Researcher: The target is the archaeal UPF0235 protein DWC01_06630: MDLGRCLTSTLDGAVVLDVEVQPGSTRQGVTGYNKWRSRLCVAVRVEAKQGQANQALVHVLAAQFGIKVAQIEVSTGHRSKQKSLRITASTHTELLERMRVLVEAVQ

The starting binder is a nanobody, numbered sequentially along its chain: QLQLVESGGGLVQAGGSLRLSCTASGSAPAMGWFRQGPGKEREFVAVIRVADGSTYYVDSVKGRFTISRDNAKNTLYLQMNSLKSEDTAVYYCAAIVGPRDDEDYWGKGTRVTVSS

Co-folded model of the target and the binder:
């Protein structure tokens, strides 16, 4: 599975992850990968109220990636289903491998 | 307004081949194909990205279908080989022009029927 297009290494050593978010879901966590848009699919149970969906997204992904909440933040798309997250705790290679496991587990 | 016109659909026997074409009135960062089989939801088939020529396919068509693009003609192709009855669908050309889903452009579709 080719997931690497949703991850971009930055010059200052962070990684940016592109996601699409489904709020108000009965599911929580990584649900798949959108090959059409090159975005990791993530569902959260909270509704799309400003701040709540972003907070839930950060907490869900921090848990699934095994990193601290302080090491992941929404960097763009705060009011959109298409969001990017800046991650400072993990390398591109580590995140890619973890995402592969998560996506394969839900296929 | 980007216009997408598909052609090349038809009736073909299982194991056969068919090439779909999609002529676009302009360029887009990415173009691709979706399909909708009888009683099914529309599903992603393949995408090509213009900047680097990279391609992705749904798993069920890997090794059988090839997406390609002629940049000079603004024409997208889908070469379909080793066709199976489950490939029977209306095939839609699609284009990404912006970040939001409601900014995508779609053709009207071309029907492909694979007889067993």
């Amino acid at each position: 599975m080719d997931l690497g297009r949703c991850l971009t290494s930055t010059l200052d050593g962070a990684v940016v992850l592109d996601v699409e978010v489904q709020p108000g879901s009965t599911r929580q966590g990584v649900t798949g990968y959108n090959k059409w848009r090159s975005r990791l699919c993530v569902a959260v149970r909270v509704e799309a109220k400003q701040g709540q969906a972003n907070q839930a997204l950060v907490h869900v992904l921090a848990a699934q990636f095994g990193i601290k909440v302080a090491q992941i933040e929404v960097s763009t798309g705060h009011r959109s289903k298409q969001k990017s997250l800046r991650i400072t705790a993990s390398t591109h290679t580590e995140l890619l491998e973890r995402m592969r496991v998560l996506v394969e587990a839900v296929q | 307004q980007l216009q997408l016109v598909e052609s090349g659909g038809g009736l073909v026997q299982a194991g056969g081949s068919l090439r779909l074409s999609c002529t676009a009135s302009g360029s887009a960062p990415a173009m691709g194909w979706f399909r909708q089989g009888p009683g099914k939801e529309r599903e992603f088939v393949a995408v090509i990205r213009v900047a680097d020529g990279s391609t992705y396919y749904v798993d069920s068509v890997k090794g059988r279908f090839t997406i390609s693009r002629d940049n000079a003609k603004n024409t997208l192709y889908l070469q379909m080989n080793s066709l199976k009855s489950e490939d029977t669908a209306v095939y839609y050309c699609a284009a990404i022009v912006g970040p939001r889903d409601d900014e995508d452009y779609w053709g009207k579709g071309t029907r492909v029927t694979v007889s067993s």

Where do they meet?

Modeller: All structures and outcomes here come from computation, not measurement. A target loop presents Lys35, Trp36 and Arg37. Binder Phe34, Phe44, Val47, Ala94 and Ile96 surround the tryptophan, while Asp101 and Asp104 pair with the arginine. Binder Asp52, Ser54 and Tyr56 meet Arg5 on a target helix.

Researcher: What does binder Ile96 to Ala do?

Modeller: It ranks about the same, so the start remains the running best. Alanine keeps contact with target Trp36 and gives up Arg37, apparently at little cost.

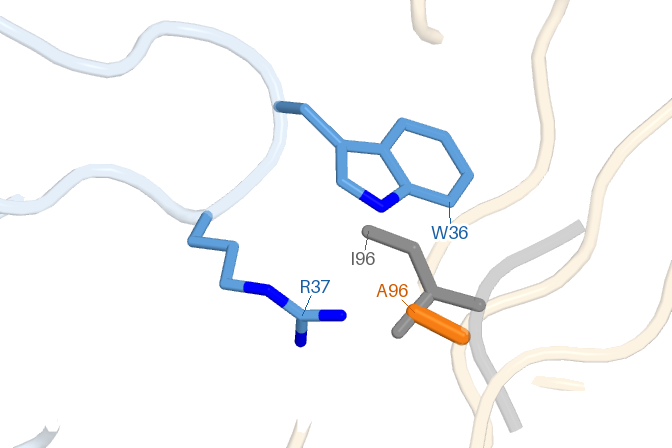
Ile96 to Ala beside target Trp36 and Arg37, with the old side chain gray, the new orange and target residues blue. Only one of the repeated predictions is pictured each time, with dashes for its possible hydrogen bonds; only those that persist from model to model count as bonds in the text.

Researcher: And Ala28 to Val, Ser54 to Asp and Arg100 to Tyr together?

Modeller: They rank better and are carried forward. Asp54 turns a hydrogen bond to target Arg5 into a salt bridge. Position 100 trades a backbone hydrogen bond with target Arg37 for glancing contact with Ser80 and Gln82, while the backbones of binder Asp101 and Glu103 take up that arginine. Position 28 has no stable target contact. The charge pairing plausibly helps, but this round isolates no edit.

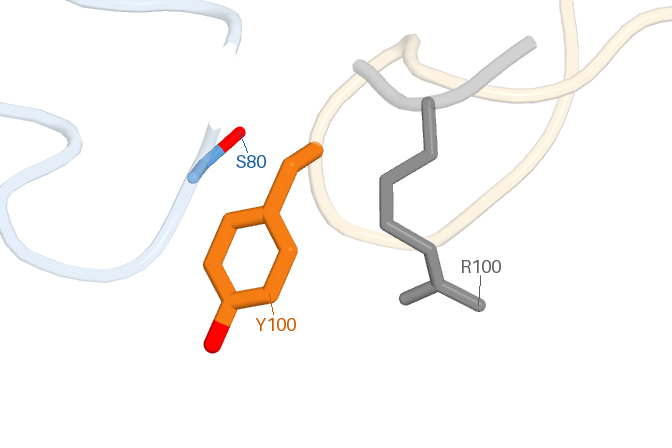
Arg100 to Tyr near target Ser80, with the old binder laid onto the new pose.

Researcher: Gly32 to Leu?

Modeller: It ranks far worse, and the binder cannot be placed reliably. Glycine only grazes target Trp36, and there may be no room for a large side chain.

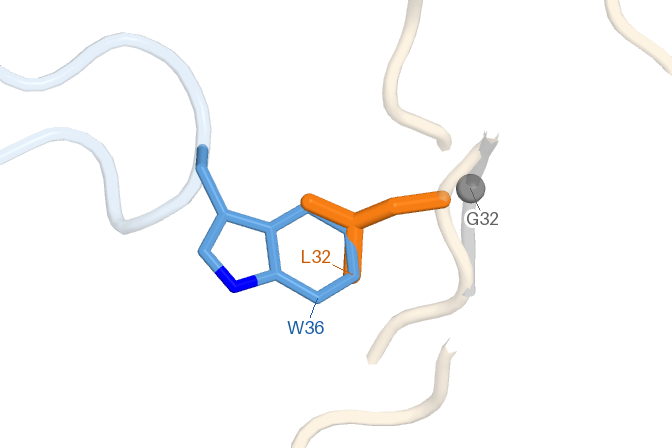
Gly32 to Leu near target Trp36, overlaid on the earlier pose.

Researcher: What about Arg49 to Glu, Tyr56 to Trp and Tyr100 to His?

Modeller: The set is inferior by the score and is dropped. Glu49 gains a salt bridge to target Arg5, Trp56 adds a hydrogen bond to target Lys35's backbone, and His100 bonds to target Arg37 and Gln82. Backbone bonding to Arg37 also shifts from binder Asp101 and Glu103 to Gly98 and Pro99, which might offset those gains.

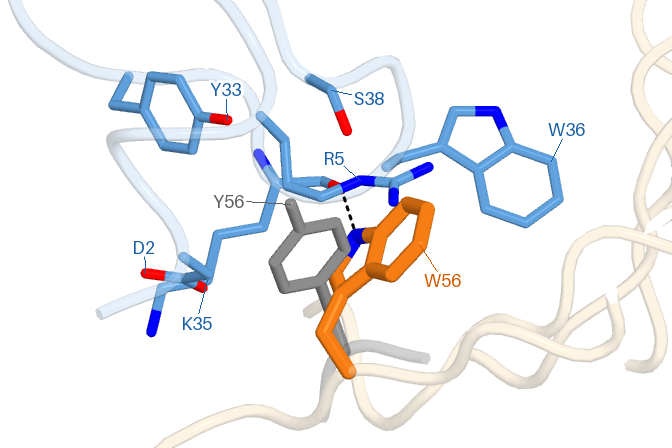
Tyr56 to Trp near target Asp2, Arg5 and Lys35.

Researcher: Asp54 to Glu?

Modeller: The ranking is essentially unchanged, and Asp54 stays. Both acids pair with target Arg5, suggesting that charge matters more than length.

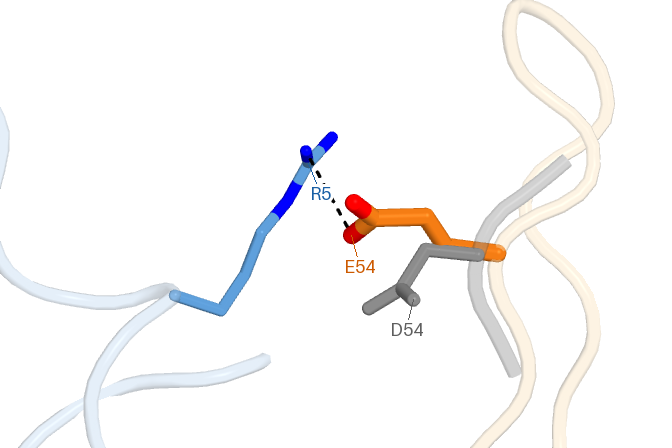
Asp54 to Glu beside target Arg5.

Researcher: Met31 to Phe?

Modeller: It ranks level with the running best. Either side chain merely brushes target Trp36, so the ring adds no real packing.

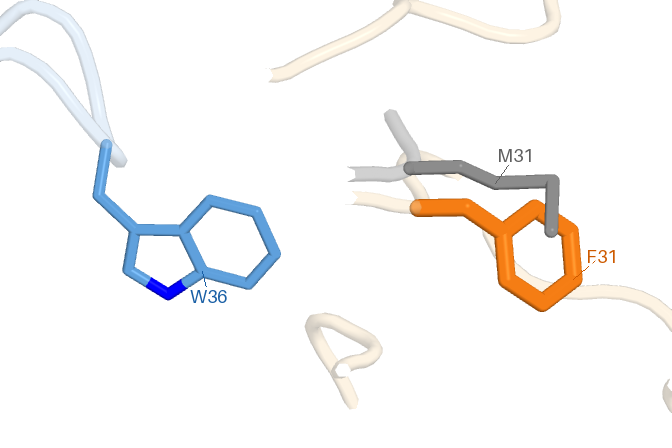
Met31 to Phe near target Trp36.

Researcher: And Met31 to Leu?

Modeller: That also ranks about even, and Met31 remains. Contact with target Trp36 stays marginal, and binder Asp104 stops resting against that ring without evident penalty.

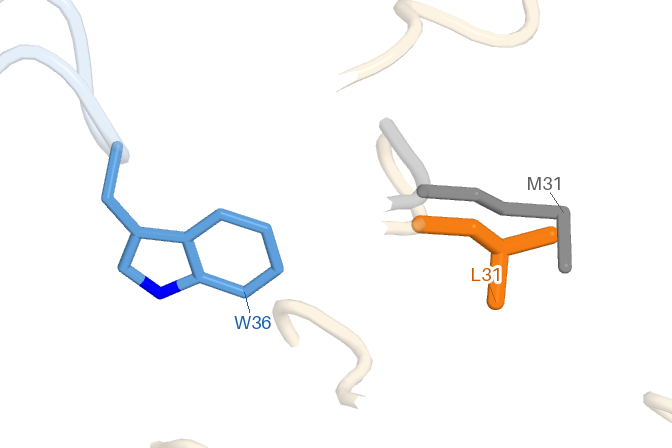
Met31 to Leu near target Trp36.

Researcher: How do Met31 to Trp, Tyr56 to Leu and Ile96 to Leu fare together?

Modeller: They rank about the same and are not kept. Even Trp31 only skims target Trp36. Leu56 loses target Asp2 but holds Arg5 and Lys35, while Leu96 covers target Trp36 and Arg37 as isoleucine does. Much of the packing survives, which may explain the tie.

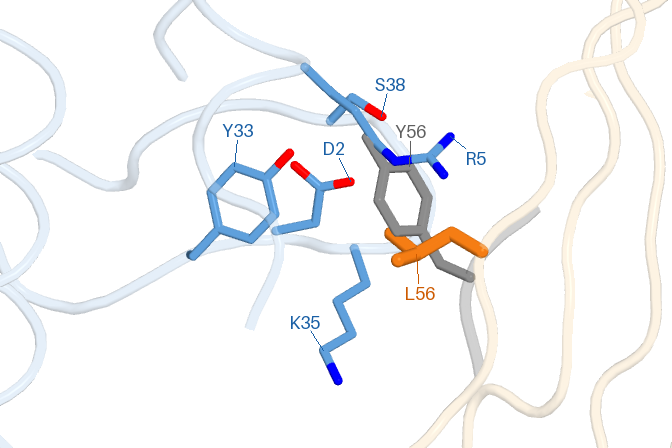
Tyr56 to Leu near target Asp2, Arg5 and Lys35.

Researcher: Val47 to Tyr, Tyr56 to Gln and Ala95 to Arg?

Modeller: That combination is far inferior by the score, with no dependable placement. In the running best, Val47 lies against target Trp36, Ala95 grazes it, and Tyr56 covers target Asp2, Arg5 and Lys35. Crowding around the tryptophan is plausible, though no single edit can be blamed.

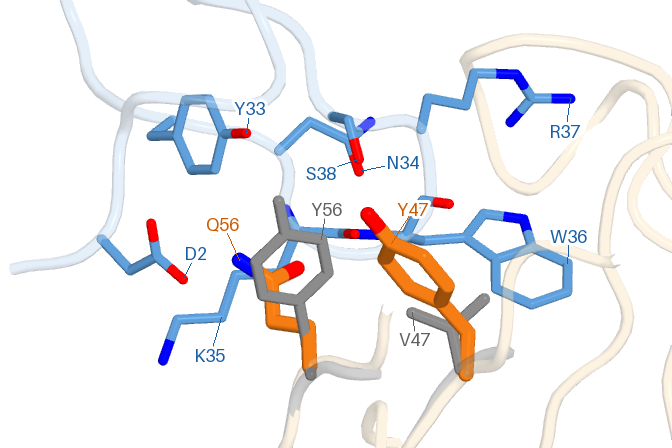
Tyr56 to Gln and Val47 to Tyr near target Asp2, Lys35 and Trp36, overlaid on the earlier pose.

Researcher: What does Val28 to Ala change?

Modeller: The ranking holds steady, and Val28 stays. Neither residue consistently touches the target, so the earlier gain probably comes from Asp54, Tyr100 or both.

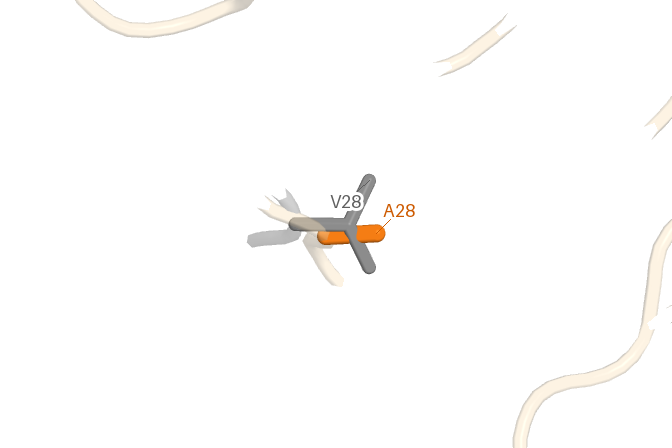
Val28 to Ala, with no target residue close enough to draw.

Researcher: Tyr56 to Arg?

Modeller: It ranks on a par, and Tyr56 is retained. Arginine loses packing against target Asp2 and Lys35 and brings positive charge near Arg5. New hydrogen bonds to target Ser38 and the backbones of Lys35 and Trp36 may compensate.

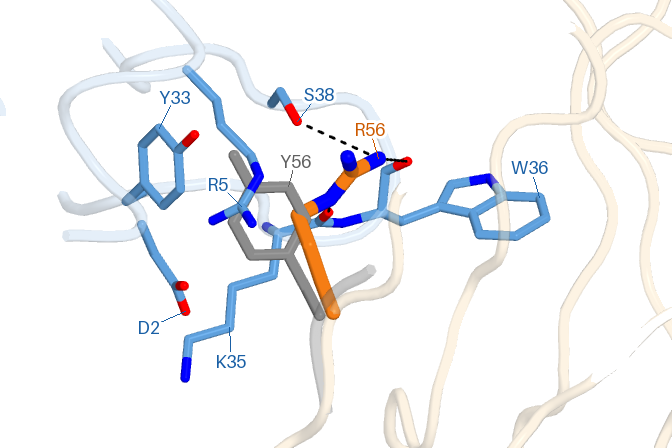
Tyr56 to Arg near target Arg5, Lys35, Trp36 and Ser38.

Researcher: Ile96 to Tyr?

Modeller: This is superior by the score and becomes the running best. Tyrosine still lies against target Trp36 and Arg37, and aromatic rings suit both partners. Nearby, binder Pro99 gains a backbone hydrogen bond to target Arg39, and Tyr100 reaches target Thr76 and Ser80. The benefit may therefore lie in how the whole loop settles.

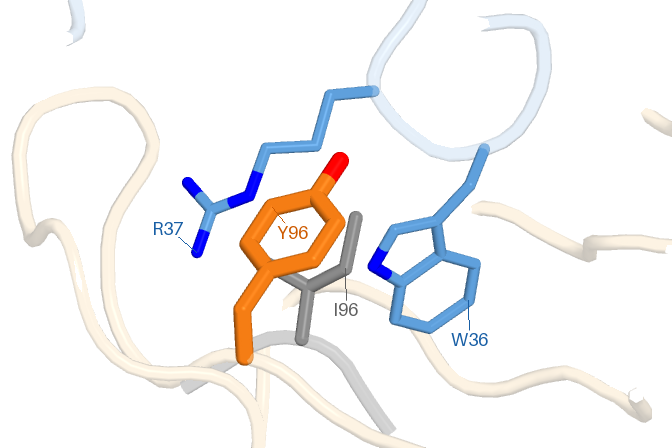
Ile96 to Tyr beside target Trp36 and Arg37.

Researcher: And Asp54 to Ser?

Modeller: It ranks far worse, leaving the binding arrangement uncertain. Neutral serine cannot form the salt bridge to target Arg5, which suggests this design depends on an acid there. The start accommodates Ser54, so that dependence may reflect the other edits.

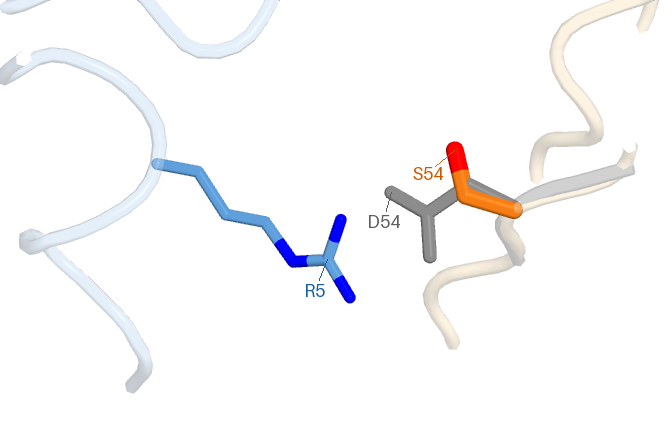
Asp54 to Ser beside target Arg5, overlaid on the earlier pose.

Researcher: Gly32 to Tyr?

Modeller: By the score it is far inferior, and no trustworthy complex emerges. As with leucine, bulk probably does not fit where glycine sits beside target Trp36.

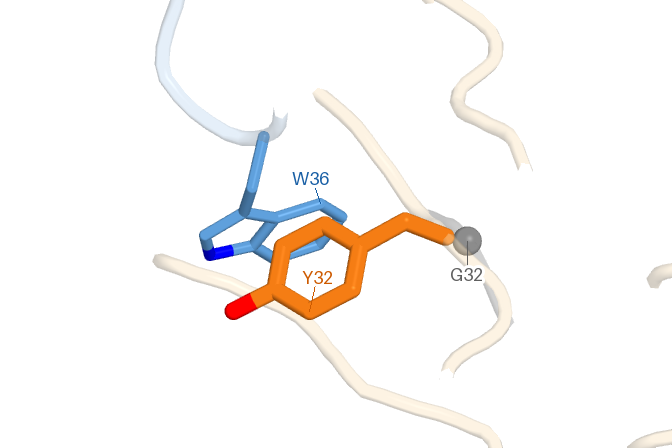
Gly32 to Tyr near target Trp36, overlaid on the earlier pose.

Researcher: Pro29 to Tyr?

Modeller: It ranks better and joins the running best. Neither residue makes lasting contact with the target. Binder Thr55 loses a backbone hydrogen bond to target Arg5, and binder Arg49 comes near that like charge, so the contacts do not explain the gain.

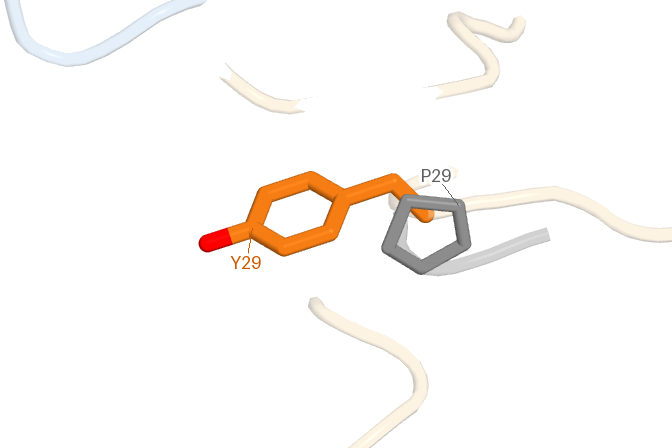
Pro29 to Tyr, with no target residue close enough to draw.

Researcher: What about Thr55 to Val, Asp101 to Tyr and Asp104 to Lys?

Modeller: Together they rank far worse, without a reliable fit to the target. In the running best, Thr55 brushes target Arg5, Asp101 bonds through its backbone to target Arg37, and Asp104 both hydrogen-bonds to target Trp36 and pairs with Arg37. Reversing the charge at 104 is a likely cause, but it is not isolated.

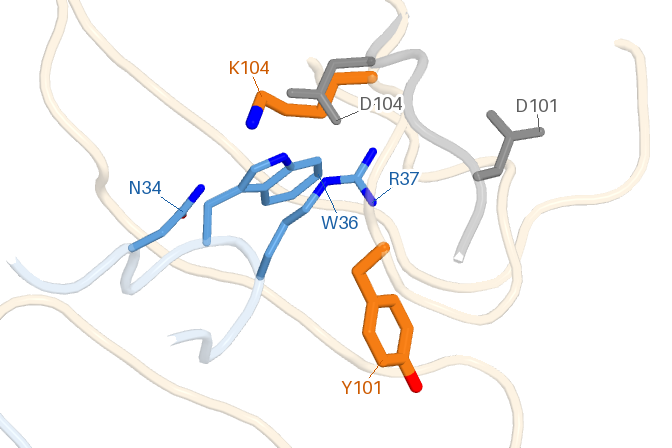
Asp101 to Tyr and Asp104 to Lys near target Asn34, Trp36 and Arg37, overlaid on the earlier pose.

Researcher: Tyr96 to Gln?

Modeller: The two rank about equally, so Tyr96 stays. Glutamine keeps contact with target Trp36 and Arg37 and adds a hydrogen bond to the tryptophan's backbone. An aromatic ring seems unnecessary in this setting.

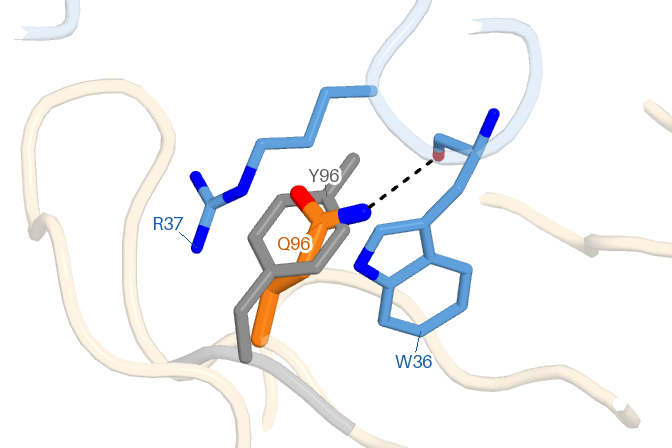
Tyr96 to Gln beside target Trp36 and Arg37.

Researcher: Which design ranks best overall?

Modeller: The one carrying Ala28 to Val, Pro29 to Tyr, Ser54 to Asp, Ile96 to Tyr and Arg100 to Tyr. It ranks far better than the start, with a confidently predicted interface: QLQLVESGGGLVQAGGSLRLSCTASGSVYAMGWFRQGPGKEREFVAVIRVADGDTYYVDSVKGRFTISRDNAKNTLYLQMNSLKSEDTAVYYCAAYVGPYDDEDYWGKGTRVTVSS

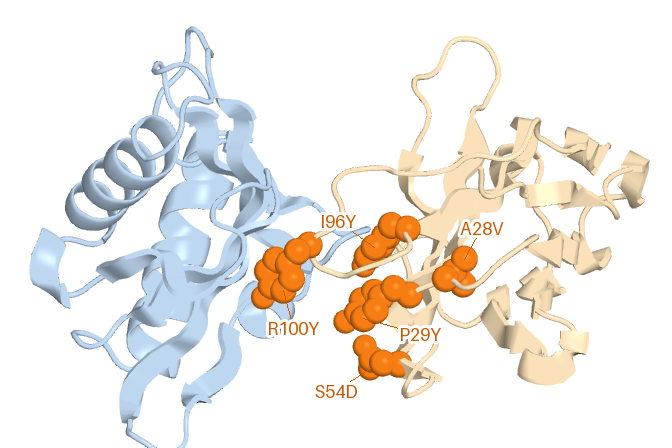
The final complex, with the target pale blue, the binder pale orange and side chains differing from the start as orange spheres.

Researcher: What does this target want from a binder?

Modeller: The predictions favor a largely hydrophobic cradle for target Trp36, built from binder Phe34, Phe44, Val47, Ala94 and Tyr96, with glutamine comparable at 96. They favor acids facing the target's arginines: Asp or Glu at 54 for Arg5, and Asp104 for Arg37.

In the best model, the backbone of binder residues 101 to 103 also holds target Arg37. Tyr100 lies across target Thr76 and Gln82 through Ser84, and Asp102 hydrogen-bonds to target Ser80 and Lys81. Binder Tyr29 is favored for unclear reasons, while positions 28, 31 and 56 tolerate some variety.

The predictions argue against bulk at binder position 32 and against losing the acid at 54. Less certainly, since those edits come in groups, they also discourage enlarging 47 and 95 or placing a positive charge at 104.